# Editing a nanobody against a DUF1488 protein

The target is a DUF1488 domain-containing protein from the Burkholderiaceae family of bacteria. Its binding site spans two strands and the turn between them, a loop near the N-terminus, and one face of a helix.

Target sequence: MTSKLSIHAAISADRASVSFVAFSREQAIQCNITRKALEQYFWAPVGASDERLLKALSDGYERISARVHRKFLAHPSTSIYLDVIDFSS

Starting nanobody (VHH): EVQLVESGGGVVQPGGSLRLSCAASGFTFSRYYMEWVRQAPGKGPEWVSSIVGNDDFPLYADSVKGRFTISRDNSKNTLYLQMNSLRPEDTALYYCARGKSGFYIYRPLDFDYSSQGTLVTVSS

Backbone model:
Amino acid sequence: MTSKLSIHAAISADRASVSFVAFSREQAIQCNITRKALEQYFWAPVGASDERLLKALSDGYERISARVHRKFLAHPSTSIYLDVIDFSS
Amino acid sequence: EVQLVESGGGVVQPGGSLRLSCAASGFTFSRYYMEWVRQAPGKGPEWVSSIVGNDDFPLYADSVKGRFTISRDNSKNTLYLQMNSLRPEDTALYYCARGKSGFYIYRPLDFDYSSQGTLVTVSS
Repeated sequence: MTSKLSIHAAISADRASVSFVAFSREQAIQCNITRKALEQYFWAPVGASDERLLKALSDGYERISARVHRKFLAHPSTSIYLDVIDFSS
Repeated sequence: EVQLVESGGGVVQPGGSLRLSCAASGFTFSRYYMEWVRQAPGKGPEWVSSIVGNDDFPLYADSVKGRFTISRDNSKNTLYLQMNSLRPEDTALYYCARGKSGFYIYRPLDFDYSSQGTLVTVSS
């Protein structure tokens, strides 16, 4: 199967975040990442279109997946929120 | 050994209905998301629908929303796809697929095992 698949995601009504789903065994985890995080750390230009935000999310798959995983391991939850602080060194 | 065996394909007129089944064995069915994928002649695979084992939260491709319903029966290790209001463009080989194990962000078509497929032909 192709290795360049896109994340199934939706942009929030206020356009300030993007929602997507992660899996851990049989559990679905509702995830959100802020527009600010995507613009600052994932190559979306400030004020990016919806298409560019979704592309940035998919291009950042490995790094975003790792951060969701780390937050889940530290504090298991069915809801995980990512902001700029989660990607700062 | 992981096995996925689908059934329920056939020939149906436009506007008709079919129900596909996918029997799973060789793994803990309830621990995996499952999806239906279709492939029309001469085209690449197209994601149709997905369902999580303990979330009961189905997802659908825009092209099938409101017409197709995915479901699963974990006690029978069986995945289903109810297809209503069928159209000629729904003609394809339909197969079921199992999601990968572990922790990951969901991506359609990102599966590790699939069935051989059952042909659905919608023709007048």

Every structure and binding verdict here comes from computation, and none from experiment. Residues are numbered sequentially along each chain, not by an antibody scheme. Edits are always to the binder, and each mutant is built from the best design so far and compared with it.

## 1. R107S

The binder's R107 lies against target L5, S6, I7 and Y61. Could R107S boost binding? No, it is predicted to reduce binding sharply, and R107 stays. The mutant has no reliable pose, perhaps because serine is too short to reach across both loop and helix.

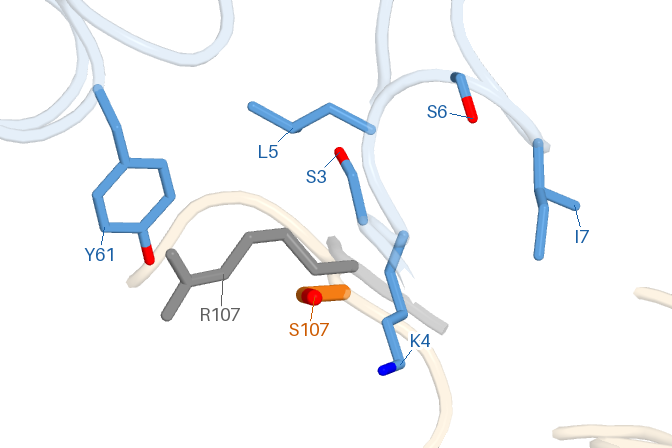
R107S near target L5, S6, I7 and Y61, with the old side chain in gray, the new one in orange and target residues in blue. Dashes in these pictures mark polar contacts in a single prediction; the text goes by what most predictions agree on, which may be fewer bonds.

## 2. Y104F/I105L/R107G

Binder Y104 touches target F23 and shares a backbone hydrogen bond with it. Binder I105 nestles among target I7, F20, Y61, I64 and S65, while R107 covers the N-terminal loop. After Y104F/I105L/R107G, does the binder attach better? No, it is expected to attach far less well, and the edits are dropped. No clear docking emerges. Losing arginine may be enough, though the other edits could contribute.

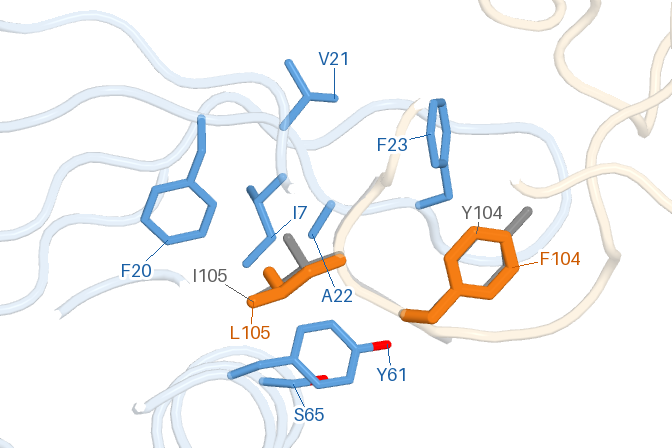
I105L and Y104F among target I7, F20, F23, Y61 and S65.

## 3. D55L/Y106R/F111R

Binder Y106 rests on target H8, V21 and F23 and pairs with V21's backbone. Binder D55 grazes target A28, and F111 has no lasting contact. Would swapping in D55L/Y106R/F111R be an upgrade? No, it is a large predicted downgrade and is discarded. The binder's placement becomes uncertain. A charge over that mostly nonpolar patch is one plausible cause.

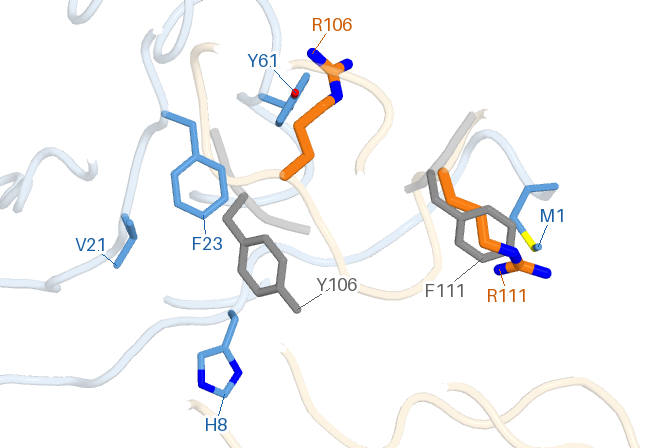
Y106R and F111R laid onto the earlier design's pose, with target H8, V21, F23 and Y61.

## 4. F57V

The binder's F57 makes no consistent contact with the target. Does F57V raise binding? It does in the prediction, and this becomes the best design so far. V57 has no consistent contact either. Elsewhere, binder Y32 gains a hydrogen bond to target E26, while binder F103 leaves target I29 and F72. The benefit may be indirect, since nothing at the edited position explains it.

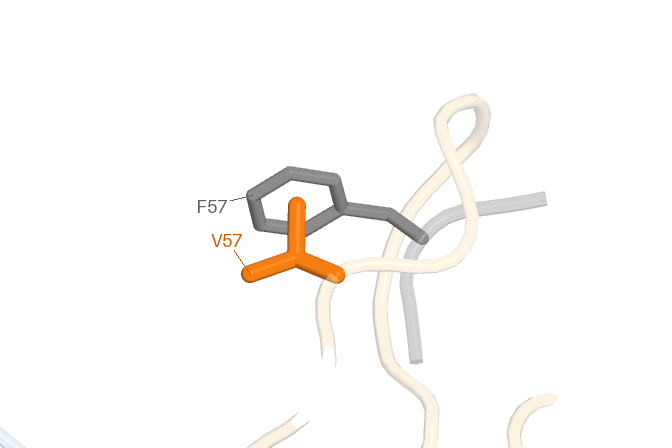
F57V, with no target residue near enough to draw.

## 5. I105T/P108N

Binder I105 fills the pocket around target I7, F20 and Y61, and binder P108 leans on target H8. Relative to the best design so far, is I105T/P108N tighter or looser? Much looser, as modelled, so neither edit is kept. No dependable pose remains. Polar threonine probably suits the greasy pocket poorly, but losing proline's stiffness could also matter.

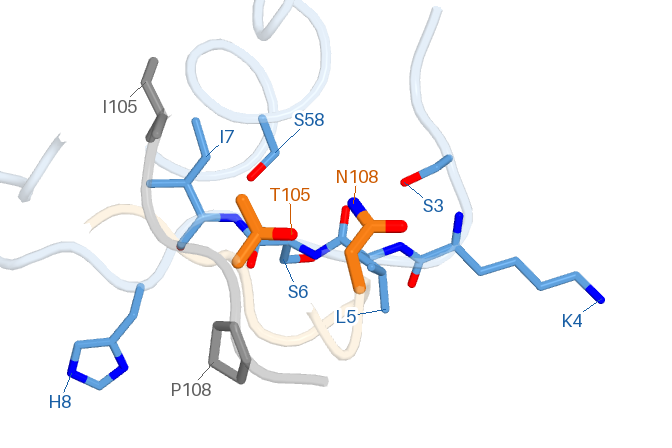
I105T and P108N overlaid on the earlier design's pose, near target L5, S6, I7 and H8.

## 6. S101L

Binder S101 only brushes target E26. Could S101L boost binding? No, predicted binding falls, and serine stays. Leucine merely skims target R25 and E26. Binder Y32 loses its hold on target E26, although binder F103 regains target F72. A greasy side chain likely has little to offer this charged turn.

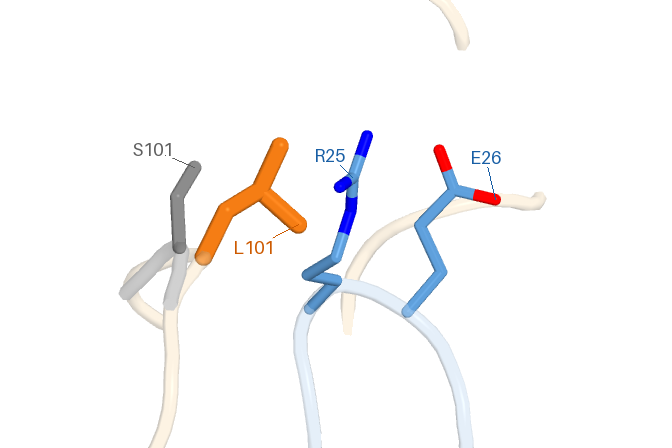
S101L beside target R25 and E26.

## 7. D55N/Y104G/F111Y

Binder D55 and F111 have no stable target contacts, while Y104 meets target F23 through both packing and a backbone hydrogen bond. With D55N/Y104G/F111Y, does the binder attach better than before? Yes, it is predicted to attach better, and all three edits carry forward.

G104 keeps the backbone bond, and binder K100 now lies against target F23. N55 only grazes the target, but its neighbour N54 gains a backbone pairing with target E26. Binder Y32 lets go of E26, and I105 loses a hydrogen bond to target Y61. Glycine may help the loop settle along the target strand, though this mutant cannot separate the three edits.

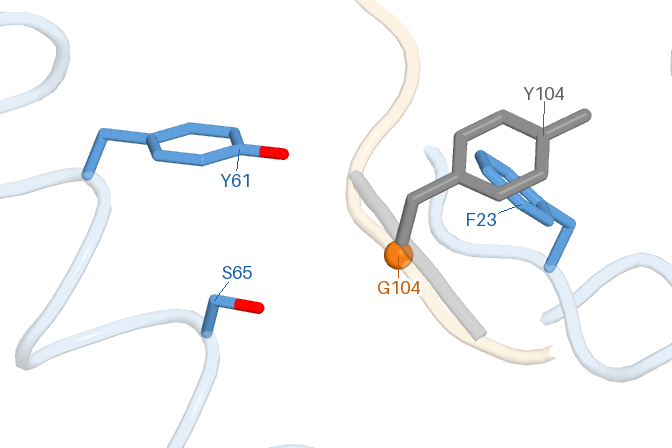
Y104G with target F23, Y61 and S65.

## 8. N55R/Y106K

Binder N55 skims target E26 and A28, and binder Y106 sits on target H8 and V21. Suppose we swap in N55R/Y106K: is that an upgrade? No, it is a steep computed downgrade and is set aside. The complex cannot be modelled with confidence. As in mutant 3, a positive charge at 106 is a suspect, but again it arrives with company.

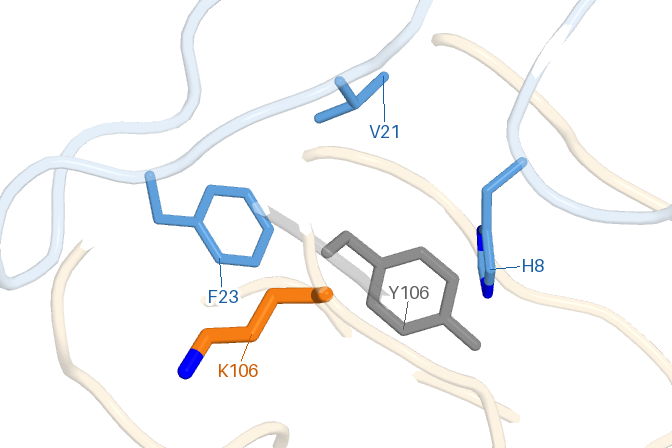
Y106K next to target H8, V21 and F23.

## 9. S101L on the updated design

Binder S101 now lightly touches target F23. Does S101L raise binding in this setting? It doesn't; it lowers predicted binding greatly, and serine stays. Leucine finds no lasting partner, and binder K100 comes off target F23. New contacts from binder N55 to target A28 and from binder Y106 to target F23 evidently do not compensate. Leucine may disturb the loop while adding nothing itself.

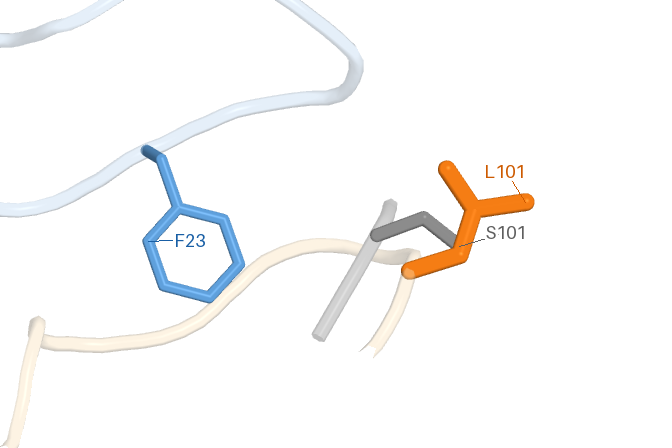
S101L near target F23.

## 10. G104L

Binder G104 holds target F23 through a backbone hydrogen bond alone. Is G104L a tighter or a looser binder than the best design so far? Far looser, by prediction, so glycine remains. No convincing pose is found. Tyrosine fitted here earlier, so size alone is an unlikely explanation; the loop may now rely on glycine's flexibility.

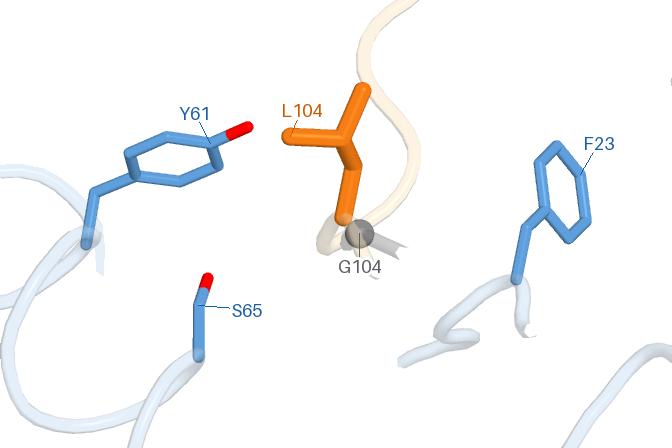
G104L alongside target F23, Y61 and S65.

## 11. R107K

Binder R107 still spans target L5, S6, I7 and Y61. Could R107K strengthen binding? No, it is expected to weaken it, and arginine is retained. Lysine keeps the charge and touches the same residues, so the contacts do not explain the drop. Arginine's broad, flat tip may simply fit this surface better.

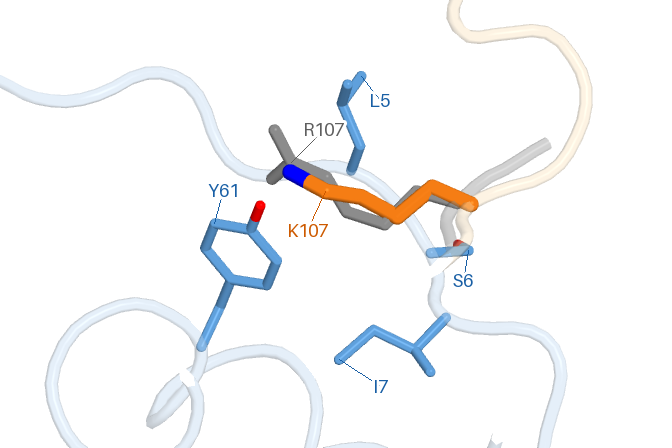
R107K against target L5, S6, I7 and Y61.

## 12. I105G

Binder I105 sits among target I7, F20, Y61, I64 and S65. After I105G, does the binder attach any better? No, it is predicted to attach much less well, and isoleucine stays. The binder has no well-defined position. Glycine would leave the pocket empty and loosen the loop, suggesting that I105 is a hydrophobic anchor.

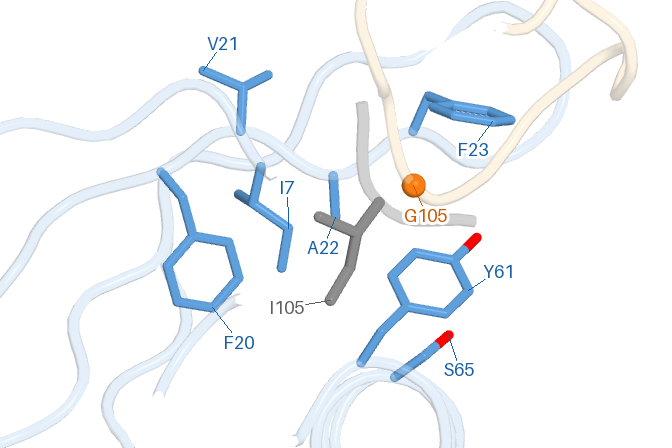
I105G placed on the earlier design's pose, with target I7, F20, Y61 and S65.

## 13. G104F/I105G/R107D

Binder G104 pairs with target F23, I105 occupies the pocket, and R107 lies along the target's N-terminal loop. Would G104F/I105G/R107D be an upgrade? No, it is a major modelled downgrade, and nothing is kept. No trustworthy pose results. I105G did comparable damage alone, so we learn little about the other two edits.

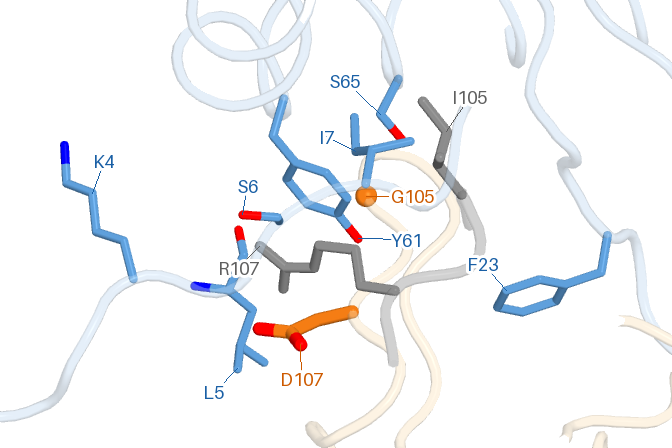
I105G and R107D set onto the earlier design's pose, near target L5, I7, F23 and Y61.

## 14. R107G

The binder's R107 bridges the target's L5 to I7 stretch and Y61. Does R107G alone raise binding? It doesn't; computed binding drops steeply, and the edit is rejected. As with serine, the docking becomes uncertain, which suggests that a very small residue cannot hold this end of the interface.

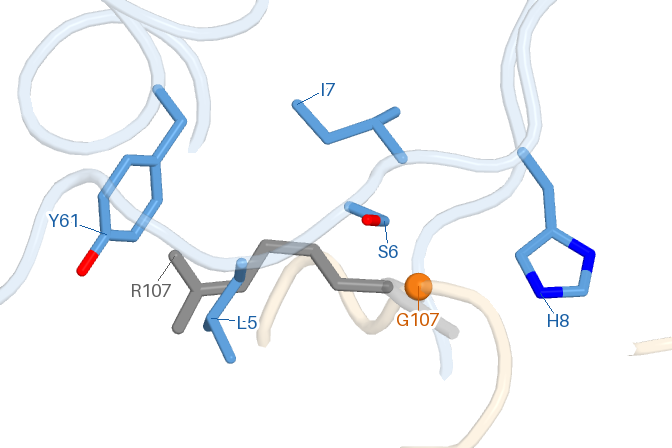
R107G with target L5, S6, I7, H8 and Y61.

## 15. V57I/Y106I

Binder V57 by now touches target A28, while binder Y106 rests on target H8 and V21 and pairs with V21's backbone. Compared with the best design so far, is V57I/Y106I tighter or looser? Tighter, as predicted, and both edits carry forward.

I57 reaches target V21, A28, I29 and Q30. I106 keeps the backbone bond and lies on target V21 and F23. Binder V52 also meets target F23 as binder K100 leaves it, and binder N54 adds hydrogen bonds to target E26 and Q27. Isoleucine is nonpolar and favours extended backbones, which plausibly suits these strands, but neither edit can claim the gain alone.

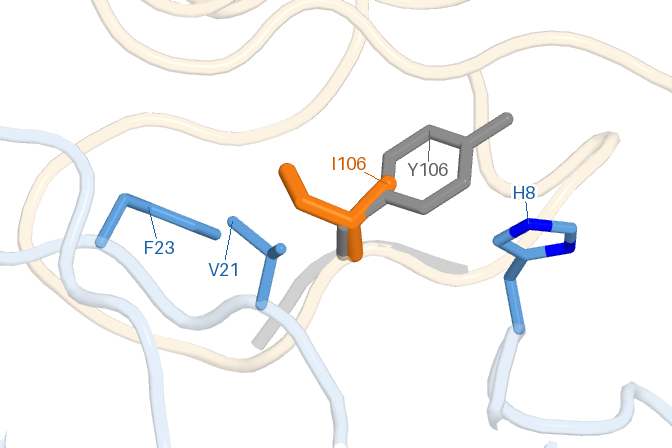
Y106I beside target H8, V21 and F23.

## 16. D56N/G104S

Binder D56 hydrogen-bonds to target Q27, and binder G104 to the backbone of target F23. Could D56N/G104S boost binding? No, it reduces modelled binding, so both edits are dropped. S104 preserves the backbone bond, but N56 has no steady partner, and binder N54 also loses its bond to target Q27. A weakened polar network is a likely cause, though losing glycine may contribute.

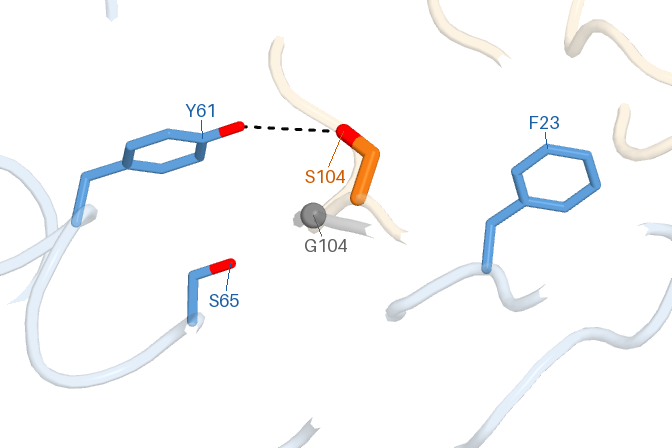
G104S near target F23, Y61 and S65.

## 17. R107D

Binder R107 continues to cover target L5, S6, I7 and Y61. Does the binder attach better after R107D? No, it is expected to attach less well, and arginine stays. Aspartate still touches target Y61 and forms hydrogen bonds to target S3 and the backbone of K4, but gives up L5, S6 and I7. Those bonds, or the updated design around them, may explain why the loss is milder than with serine or glycine.

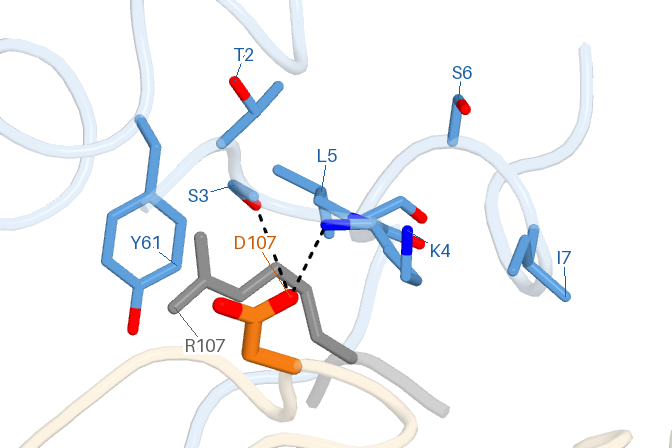
R107D among target S3, K4, L5, S6, I7 and Y61.

## 18. N54T/G102Q/G104Y

Binder N54 hydrogen-bonds to target E26 and Q27, while binder G102 and G104 pair with the backbones of target R25 and F23, respectively. Suppose we make N54T/G102Q/G104Y: is that an upgrade? No, it is a large predicted downgrade and is not kept. T54 holds target E26 but loses Q27, Q102 loses the bond to target R25, and Y104 keeps its backbone pairing. A poorer grip on the target's turn may be responsible, though no single edit is isolated.

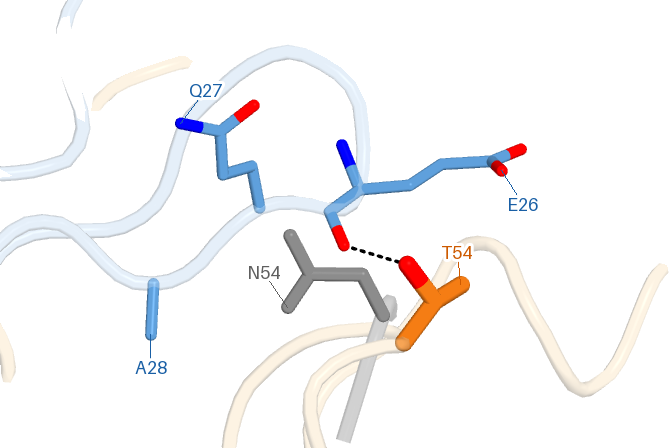
N54T with target E26, Q27 and A28.

## What this target wants from a binder

The best design overall is mutant 15, which differs from the start by D55N/F57I/Y104G/Y106I/F111Y and is predicted to bind far better.

Final sequence: EVQLVESGGGVVQPGGSLRLSCAASGFTFSRYYMEWVRQAPGKGPEWVSSIVGNNDIPLYADSVKGRFTISRDNSKNTLYLQMNSLRPEDTALYYCARGKSGFGIIRPLDYDYSSQGTLVTVSS

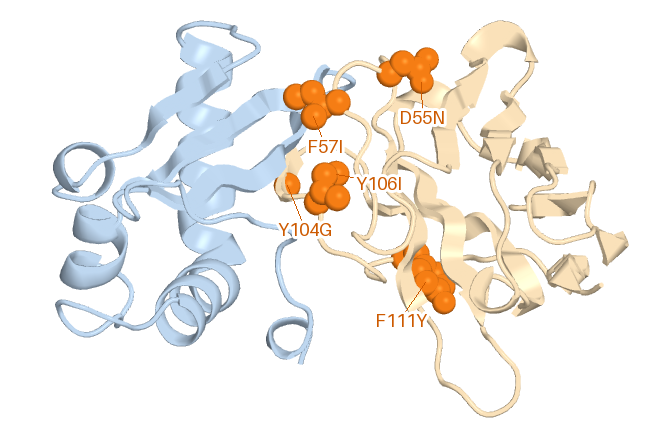
The whole final complex, with the target in pale blue, the binder in pale orange and side chains that differ from the start as orange spheres.

The predictions favour a binder whose long CDR3 loop runs along the target strand, pairing backbone to backbone through binder G102, G104 and I106 with target R25, F23 and V21. The clearest side-chain preferences are isoleucine at 105, in the pocket between strand and helix, and arginine at 107, across the target's N-terminal loop and Y61. Position 106 appears to want an uncharged, largely hydrophobic residue, and glycine at 104 fares much better than leucine.

A second patch holds the target's turn and the strand after it. Here the favoured design has polar N54 and D56 bonding to target Q27, and nonpolar I57 over target V21 and A28 to Q30.

The predictions argue against stripping the side chain from 105, replacing arginine at 107 even with lysine, and putting leucine at 101. Positive charge at 106, a polar residue at 105 and edits that break the bonds to the target's turn also look unfavourable, though that evidence comes only from combined edits.